Reading a nanobody interface on an acidic helical face

The target is a DUF6508 domain-containing protein from Corynebacterium, and the sequence shown may be only one domain of it. The binder is a nanobody, a single antibody domain that makes its contacts mainly through three loops, CDR1, CDR2 and CDR3. Residues are numbered sequentially along each chain, not by an antibody scheme.

Target sequence: MMRDDLASLIDDLRQHAGPWEVPAARALTFLEEHGPGPADWPTWETGAELYATLTPERVSTLDQETTLLLLSGLAREEEHRQGSWVAMFESGRGTWLFERWLELAR

Starting binder sequence: QVQLQESGGGLVMTGGSLRLSCAVSGRTSSLKAMAWFRQAPGKEREFVSGMNLRDGSTYSADSVKDRFTISRDKTKNTVYLQMNSLKPEDTAVYYCAATPAFLRRTIFLPEIYGYWGQGTQVTVSS

Here is the predicted structure of the unmutated complex.
């Protein structure tokens, strides 16, 4: 089930210590398989500003559409700026967003 | 879903050449990297050569970089491994792998590949 696989992914992200390349790749693969598909932001600037200012408190207020649009936009940003997806997990923001996705999928 | 099908393996004498093909079908537009791995009897699966599908950059293990070349035919959704100057130690099952996730310094890690072919045997005799 998608929810069970997402919960399992999040458990791995929470417990991970060390280099983030593999867990971040697994998360990206999950998003490609289960997410909304490629999203075209008319401009990414708003998404980038939201991302740069994220906190755990701010994440707890996001709705599902915004959470998935942000994840999709960050995945697309990786195509333009290699390394940004891994950095998202290194900063903890990737785990927060995937956790929010699970909360909202209830 | 993505499906991968290898072909081109076989028996060849030392010094010979083979070209392996990996035909890709299904949801191919999401793929960001493809690679060849090989596994000899009693050994772990090891990276051979890979390609960033976005910009065409290629990567090869040191043991094969002078002899093996990865390439792509975009119109056929097919990736190739040209193997020249084959040696008995190249004997293995060769696997094609693909992933929607190419992140920095991960192309040689089998753990990032979610799609695998069935493998094709290459045997190099003396």
């Amino acid at each position: 089930m998608m929810r069970d696989d997402l919960a399992s992914l999040i458990d791995d992200l929470r417990q991970h210590a060390g280099p983030w390349e593999v867990p971040a790749a697994r998360a990206l693969t999950f998003l490609e398989e289960h997410g909304p598909g490629p999203a075209d932001w008319p401009t990414w600037e708003t998404g980038a500003e939201l991302y740069a200012t994220l906190t755990p408190e701010r994440v707890s207020t996001l709705d599902q559409e915004t959470t998935l649009l942000l994840l999709s936009g960050l995945a697309r940003e990786e195509e333009h700026r290699q390394g940004s997806w891994v950095a998202m997990f290194e900063s903890g923001r990737g785990t927060w967003l995937f956790e929010r996705w699970l909360e909202l999928a209830r | 879903q993505v499906q991968l099908q290898e072909s081109g393996g076989g028996l060849v004498m030392t010094g010979g050449s083979l070209r392996l093909s990996c035909a890709v079908s299904g949801r191919t537009s999401s793929l960001k990297a493809m690679a060849w791995f090989r596994q000899a009897p009693g050994k772990e699966r090891e990276f051979v050569s890979g390609m960033n599908l976005r910009d065409g950059s290629t990567y090869s293990a040191d043991s094969v970089k002078d002899r093996f070349t990865i390439s792509r035919d975009k119109t056929k959704n097919t990736v190739y491994l040209q193997m020249n100057s084959l040696k008995p130690e190249d004997t293995a099952v060769y696997y094609c792998a693909a992933t929607p996730a190419f992140l920095r310094r991960t192309i040689f890690l089998p753990e990032i590949y979610g799609y695998w072919g069935q493998g094709t045997q290459v045997t190099v005799s003396s």

The site poses a mixed chemical problem. The target's helices present acidic residues, Glu21, Glu32, Glu33, Glu78 and Glu79, around a greasy surface formed by Val22, Ala24, Ala25, Leu28, Trp85 and Val86. A binder has to answer the negative charge and also cover the nonpolar patch. In the starting model, CDR1 and CDR2 face the acids with Arg27, Lys32 and Arg54, while CDR3 lies over the helices. Both the structures and the outcomes below are computed, with scoring focused on the binding interface; nothing here has been measured. Each design is compared with the incumbent, the best design so far.

1. The first design carries p.Arg54Lys+p.Thr106Ile. Relative to the incumbent, the pair is predicted to make the interaction with the target weaker, so the starting binder stays. In the incumbent, Arg54 in CDR2 lies against the target's Glu79, and Thr106 in CDR3 rests on Glu21. The model places neither replacement with confidence. Lysine keeps the positive charge, so the greasy isoleucine beside an acid may be the poorer match, but the pair cannot be separated.

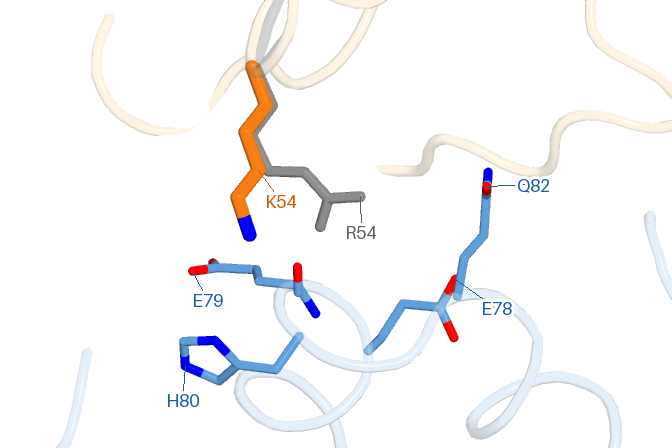
Binder mutation p.Arg54Lys (old side chain gray, new one orange) laid onto the earlier design's pose, near the target's Glu78, Glu79, His80 and Gln82 (blue). These views use one predicted model apiece and draw its polar contacts as dashes; the text counts only contacts that most of the models share.

2. The next design has one mutation, p.Arg27Trp. Set against the incumbent, its predicted binding is inferior, and the incumbent is kept. Arg27 sits in CDR1, where its side chain hydrogen-bonds to the backbone of the target's Glu32. Trp27 has no reliably modelled contact in its place. A likely reason is that tryptophan, though large, brings no positive charge to a strongly acidic neighborhood.

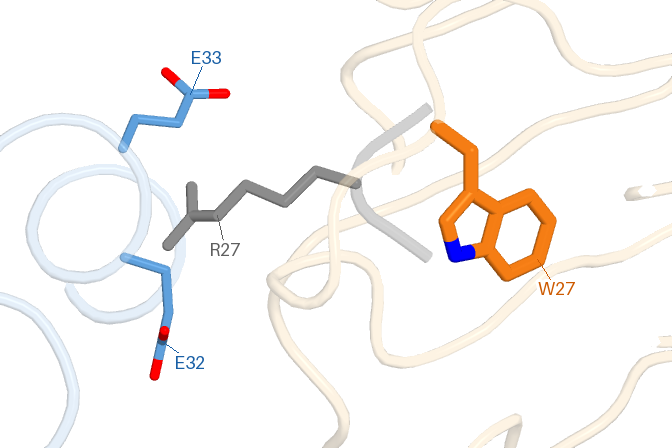
Binder mutation p.Arg27Trp beside the target's Glu32 and Glu33.

3. Here CDR1 changes at two places, p.Arg27Tyr+p.Ser30Asn. Benchmarked against the incumbent, this variant is predicted to rank lower for binding, and the incumbent remains. The Arg27 hydrogen bond to the backbone of the target's Glu32 is again at stake, while Ser30 makes only slight contact with that same glutamate. Neither new side chain settles into a trustworthy position. Tyrosine can hydrogen-bond but is uncharged, so lost positive charge may again matter; the share owed to Asn30 is unknown.

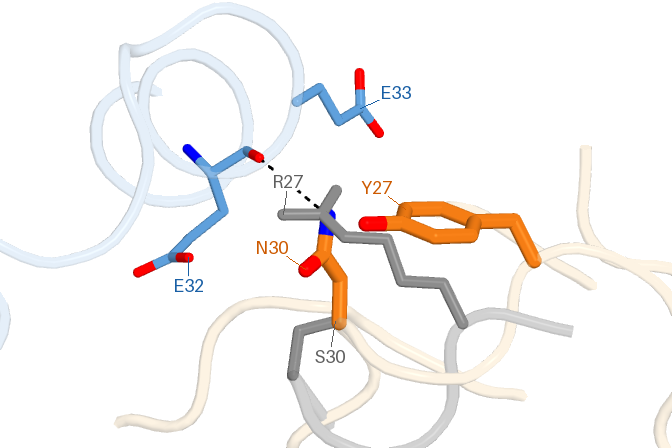
Binder mutations p.Arg27Tyr and p.Ser30Asn near the target's Glu32 and Glu33.

4. The mutation p.Tyr115His falls near the end of CDR3. Introduced into the binder, it gives a predicted affinity that is conserved, and the incumbent is retained. Tyr115 hydrogen-bonds to the target's Glu33, whereas His115 keeps no lasting contact. Elsewhere, Arg54 gains a salt bridge with Glu79, and Arg105 comes to rest on Val86. These gains may offset the lost hydrogen bond, which would explain a level result.

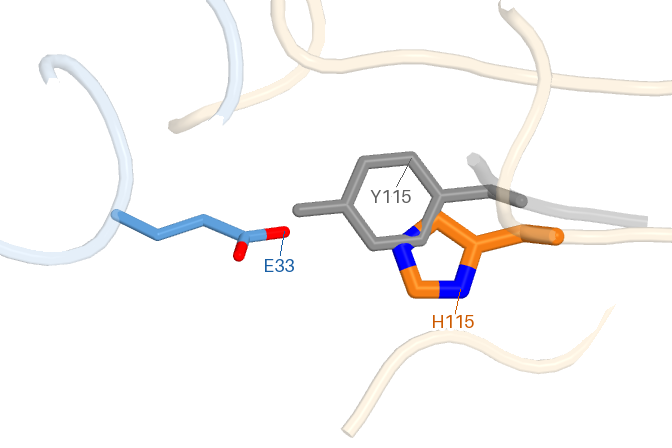
Binder mutation p.Tyr115His facing the target's Glu33.

5. Two CDR3 threonines change in p.Thr99Val+p.Thr106Gln. If tested, this design is expected to come out behind the incumbent, which therefore stands. Thr99 only grazes the target's Thr29, while Thr106 sits against Glu21. Confidence is lacking for both substitutes. Glutamine is polar like threonine but longer, so polarity alone does not seem to be enough at position 106. The contacts do not show which mutation costs more.

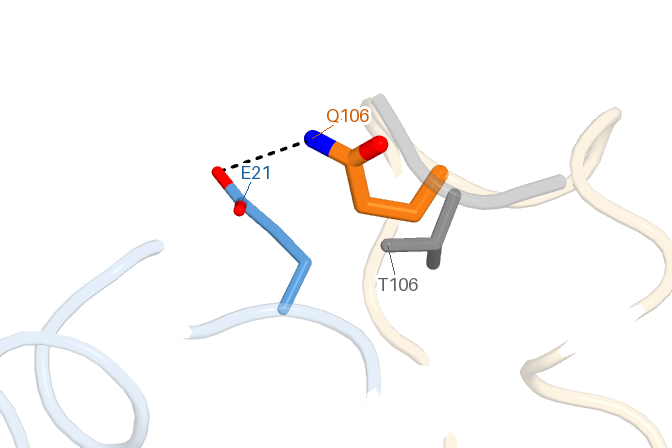
Binder mutation p.Thr106Gln next to the target's Glu21.

6. A single CDR3 mutation, p.Pro100Tyr, is next. Relative to the incumbent, it is predicted to make the interaction with the target weaker, and the incumbent does not change. Pro100 nestles against the target's Thr29 and Glu32. The model finds no dependable placement for Tyr100. Tyrosine is much bulkier than proline, so crowding at this close contact is a reasonable inference.

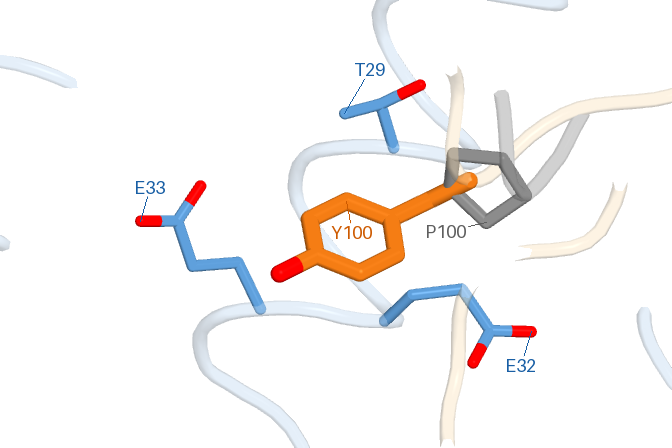
Binder mutation p.Pro100Tyr near the target's Thr29, Glu32 and Glu33.

7. Two more CDR3 positions change together in p.Thr106Lys+p.Ile112Trp. Set against the incumbent, the pair's predicted binding is inferior, so the incumbent holds. Thr106 contacts the target's Glu21, and Ile112 lies on Ala25. Neither replacement is modelled convincingly. Lysine near glutamate looks attractive on charge alone, so the much larger Trp112 may be what fails to fit, though the design cannot prove it.

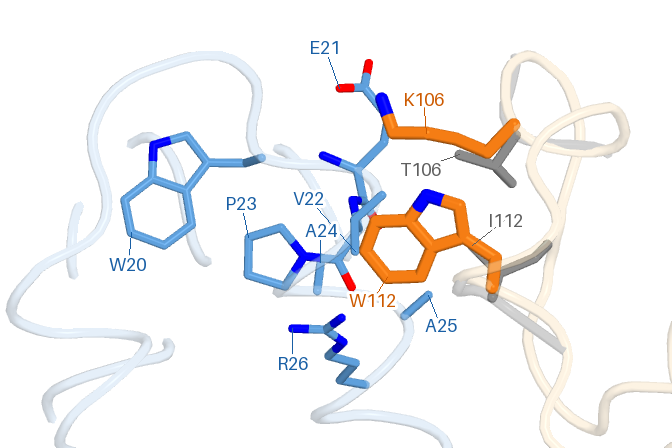
Binder mutations p.Ile112Trp and p.Thr106Lys laid onto the earlier design's pose, around the target's Glu21, Val22 and Ala25.

8. Position 112 is altered alone in p.Ile112Val. Benchmarked against the incumbent, this variant is predicted to rank higher for binding, and it becomes the new incumbent. Val112 keeps the contact with the target's Ala25 that Ile112 made, and Arg54 gains a salt bridge with Glu79. Valine is slightly smaller and still nonpolar, so it probably preserves the greasy contact while easing the fit around it.

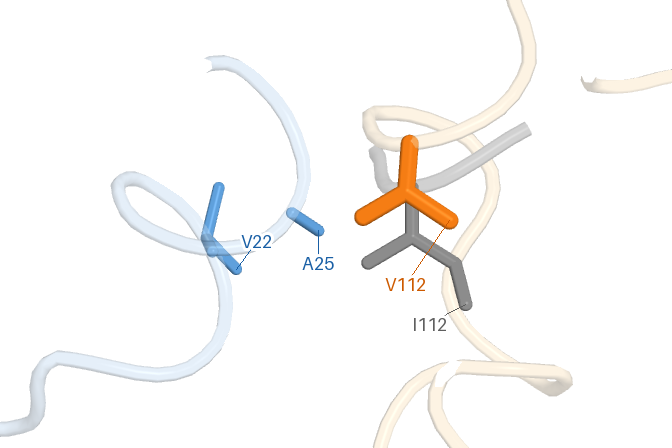
Binder mutation p.Ile112Val against the target's Val22 and Ala25.

9. Building on Val112, the next design carries p.Arg105Asn+p.Tyr115Ile. Introduced together, they give a predicted affinity that is compromised, and the Val112 design remains the incumbent. Arg105 in CDR3 forms a salt bridge with the target's Glu21, and Tyr115 hydrogen-bonds to Glu33. Neither Asn105 nor Ile115 gets a credible pose. Asparagine is neutral and cannot replace the salt bridge, which is a plausible part of the loss; how much Ile115 adds is not isolated.

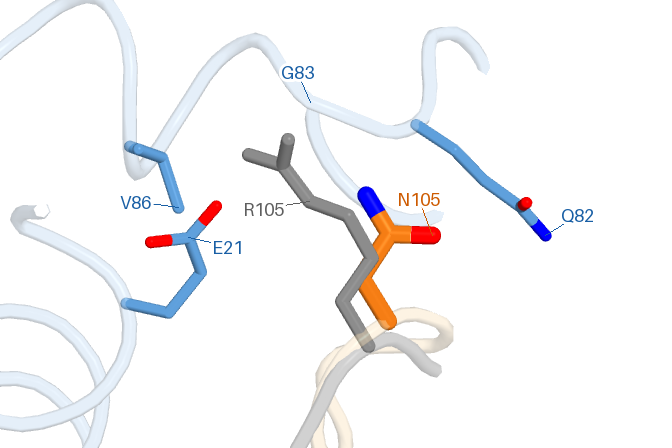
Binder mutation p.Arg105Asn near the target's Glu21, Gln82, Gly83 and Val86.

10. In CDR1, p.Lys32Arg swaps one basic residue for another. If tested, it is expected to come out level with the incumbent, which is kept. Lys32 makes a salt bridge with the target's Glu32 in this incumbent, and Arg32 makes the same one. Preserved positive charge is the simplest explanation for the unchanged result.

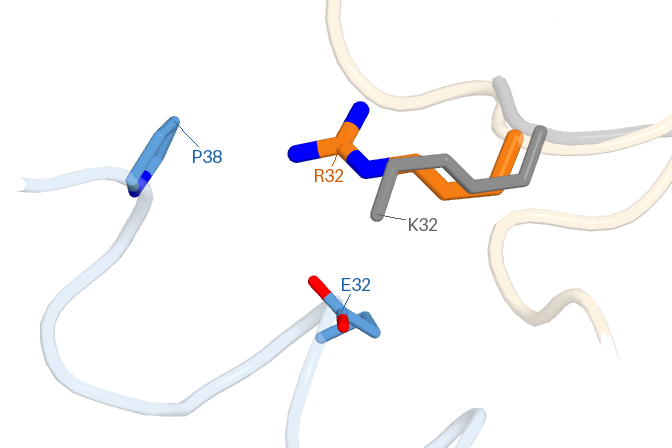
Binder mutation p.Lys32Arg with the target's Glu32 and Pro38.

11. Now CDR3 receives p.Ala101Lys+p.Arg105Ile. Relative to the incumbent, this pair is predicted to make the interaction with the target much weaker, and the incumbent stays. Ala101 touches the target's Leu28 and Thr29, and Arg105 pairs with Glu21. Both new side chains lack a confident position. Isoleucine cannot form the salt bridge with Glu21, a likely contributor, but the cost of Lys101 cannot be separated from it.

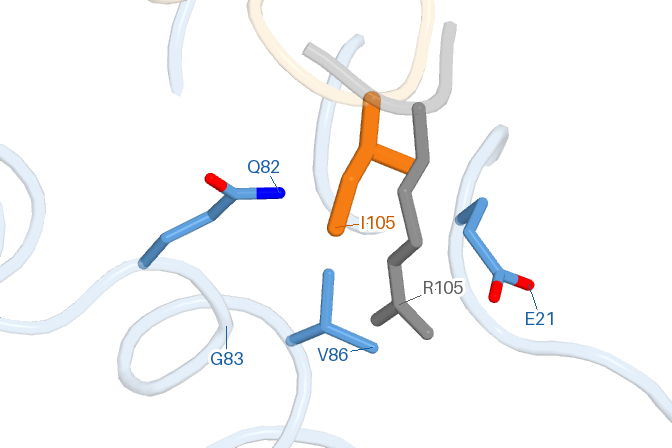
Binder mutation p.Arg105Ile laid onto the earlier design's pose, near the target's Glu21, Gln82, Gly83 and Val86.

12. Two CDR3 leucines change in p.Leu103Ile+p.Leu109Met. Set against the incumbent, the variant's predicted binding is inferior, leaving the incumbent in place. Leu103 is well embedded, touching the target's Ala25, Leu28, Glu78 and Trp85, while Leu109 just brushes Val22. The model is unsure of both replacements. Isoleucine is as greasy as leucine but shaped differently, so a poorer fit at 103 is possible; the contribution of Met109 remains open.

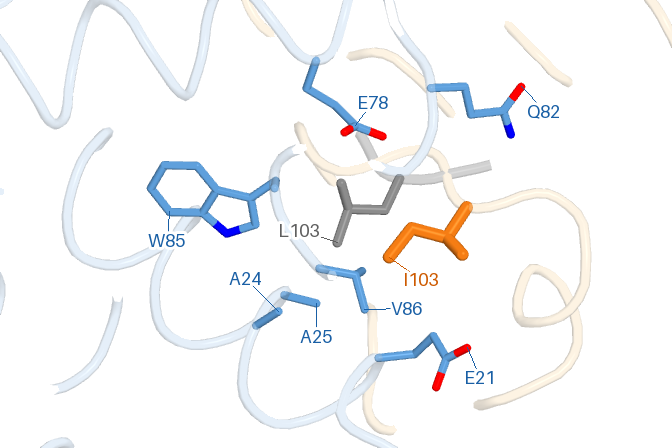
Binder mutation p.Leu103Ile among the target's Ala25, Glu78 and Trp85.

13. This design joins a CDR1 mutation to a CDR3 mutation, p.Lys32Ile+p.Pro100Gln. Benchmarked against the incumbent, it is predicted to rank far lower for binding, and the incumbent is unchanged. Lys32 has its salt bridge with the target's Glu32, and Pro100 lies against Thr29, Glu32 and Glu33. Neither Ile32 nor Gln100 is placed reliably. Isoleucine removes a positive charge facing acids, which probably hurts, but the two effects are entangled.

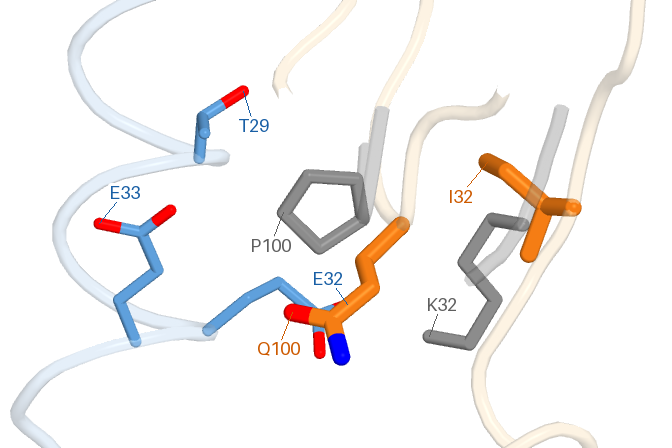
Binder mutations p.Pro100Gln and p.Lys32Ile near the target's Thr29, Glu32 and Glu33.

14. Two nearby CDR3 residues change in p.Ala101Leu+p.Leu103Ser. Introduced into the binder, they give a predicted affinity that is greatly improved, and this design becomes the incumbent. The binder's pose shifts. Leu101 now covers the target's Ala24, Ala25, Leu28 and Trp85 and also touches Glu21 and Glu78, taking over much of the old Leu103 surface. Ser103 hydrogen-bonds to Glu21. Arg27 regains its bond to the Glu32 backbone, while the Lys32 salt bridge with Glu32 and the Arg54 salt bridge with Glu79 are lost; Arg54 instead hydrogen-bonds to the Glu79 backbone. The likely logic is greasy against greasy and polar against acid, but the credit belongs to the pair.

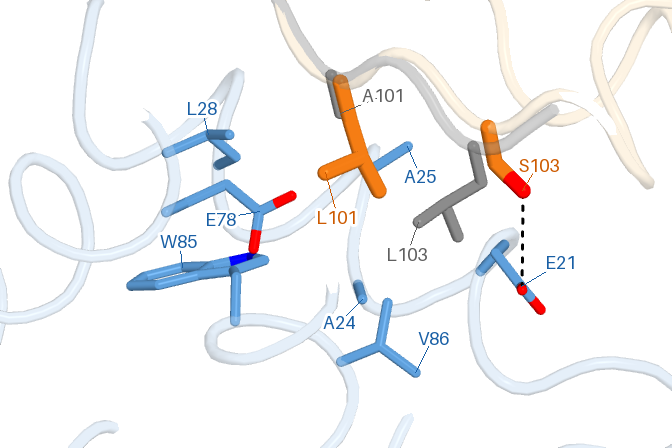
Binder mutations p.Ala101Leu and p.Leu103Ser, with the old binder laid onto the new pose, around the target's Glu21, Ala25, Leu28 and Trp85.

15. The next design combines p.Ser30Arg+p.Met34Val in CDR1. If tested, it is expected to come out behind the incumbent, which stays. Arg30 keeps Ser30's contact with the target's Glu32, adds Pro38 and forms a salt bridge with Glu79. Yet Arg54 loses its hydrogen bond to the Glu79 backbone, and Ser103 loses its bond to Glu21. Those losses may outweigh the added charge pairing. Residue 34 has no lasting target contact before or after.

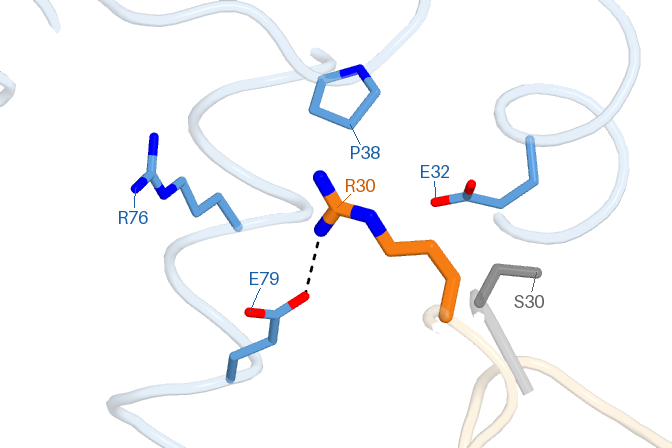
Binder mutation p.Ser30Arg near the target's Glu32, Pro38, Arg76 and Glu79.

16. Tyrosine returns to position 100 in p.Pro100Tyr+p.Glu111Thr. Relative to the incumbent, the pair is predicted to make the interaction with the target much weaker, and the incumbent holds. Pro100 now rests on the target's Leu28 and Thr29, and Glu111 lies against Val22. The model commits to no position for either new residue. Tyrosine's bulk may again be a poor fit for the space proline fills, while the effect of Thr111 is not isolated.

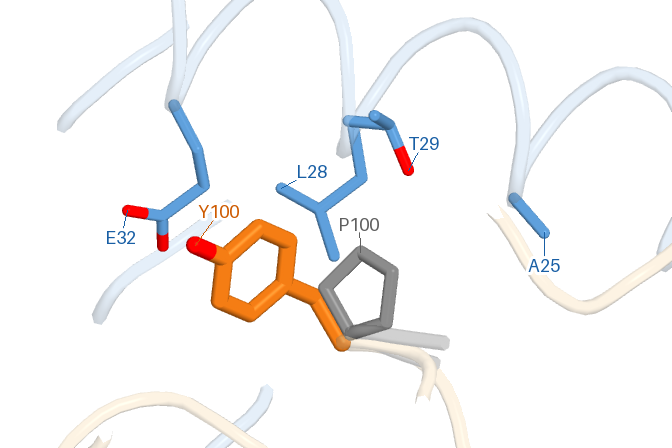
Binder mutation p.Pro100Tyr near the target's Ala25, Leu28, Thr29 and Glu32.

17. Adjacent CDR3 residues change in p.Pro100Gln+p.Phe102Tyr. Set against the incumbent, the variant's predicted binding is far inferior, and the incumbent is kept. Pro100 contacts the target's Leu28 and Thr29, while Phe102 lies on Gln82. Neither substitute is modelled with confidence. Tyrosine stays aromatic, so losing the compact proline may matter more, though this design cannot show it.

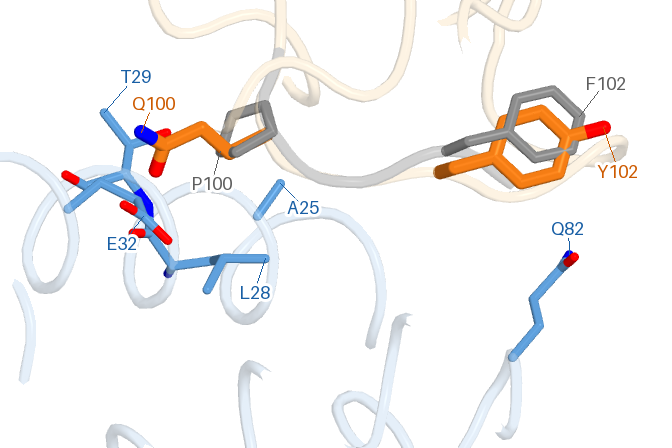
Binder mutations p.Phe102Tyr and p.Pro100Gln laid onto the earlier design's pose, near the target's Leu28, Thr29 and Gln82.

The best design overall is therefore the one from paragraph 14, carrying p.Ala101Leu+p.Leu103Ser on top of p.Ile112Val. It is predicted to bind far better than the starting binder, though its modelled interface is only moderately confident.

Final binder sequence: QVQLQESGGGLVMTGGSLRLSCAVSGRTSSLKAMAWFRQAPGKEREFVSGMNLRDGSTYSADSVKDRFTISRDKTKNTVYLQMNSLKPEDTAVYYCAATPLFSRRTIFLPEVYGYWGQGTQVTVSS

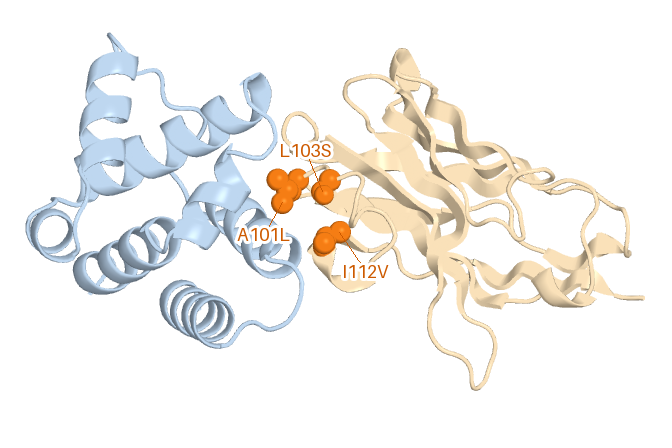
The whole final complex, with the target pale blue, the binder pale orange and the side chains that differ from the start shown as orange spheres.

What the predictions favor is a binder that sorts its chemistry to match the site. At the center, CDR3 position 101 appears to want a greasy side chain: leucine there covers the target's Ala24, Ala25, Leu28 and Trp85, provided that small, polar Ser103 sits beside Glu21. The two were tried only together, so they are best treated as a unit. Position 112 favors compact, nonpolar valine.

Around that center, positive charge answers the acids. Position 32 accepts lysine or arginine equally, and Arg27 is better kept than exchanged for tryptophan. Arg105 pairs with Glu21, and both designs that replaced it with a neutral residue fared worse, though each carried a second mutation. More charge is not automatically better, as the design with Arg30 suggests.

Pro100 is best left alone: tyrosine is predicted to hurt even by itself, and glutamine appears only in pairs that do much worse. Thr106 also looks worth keeping, but every test there was paired. Tyr115 tolerates histidine, despite its hydrogen bond to Glu33. The things to avoid, then, are bulk at position 100, loss of positive charge facing the glutamates, and any change to the 101 and 103 pair that considers only one partner.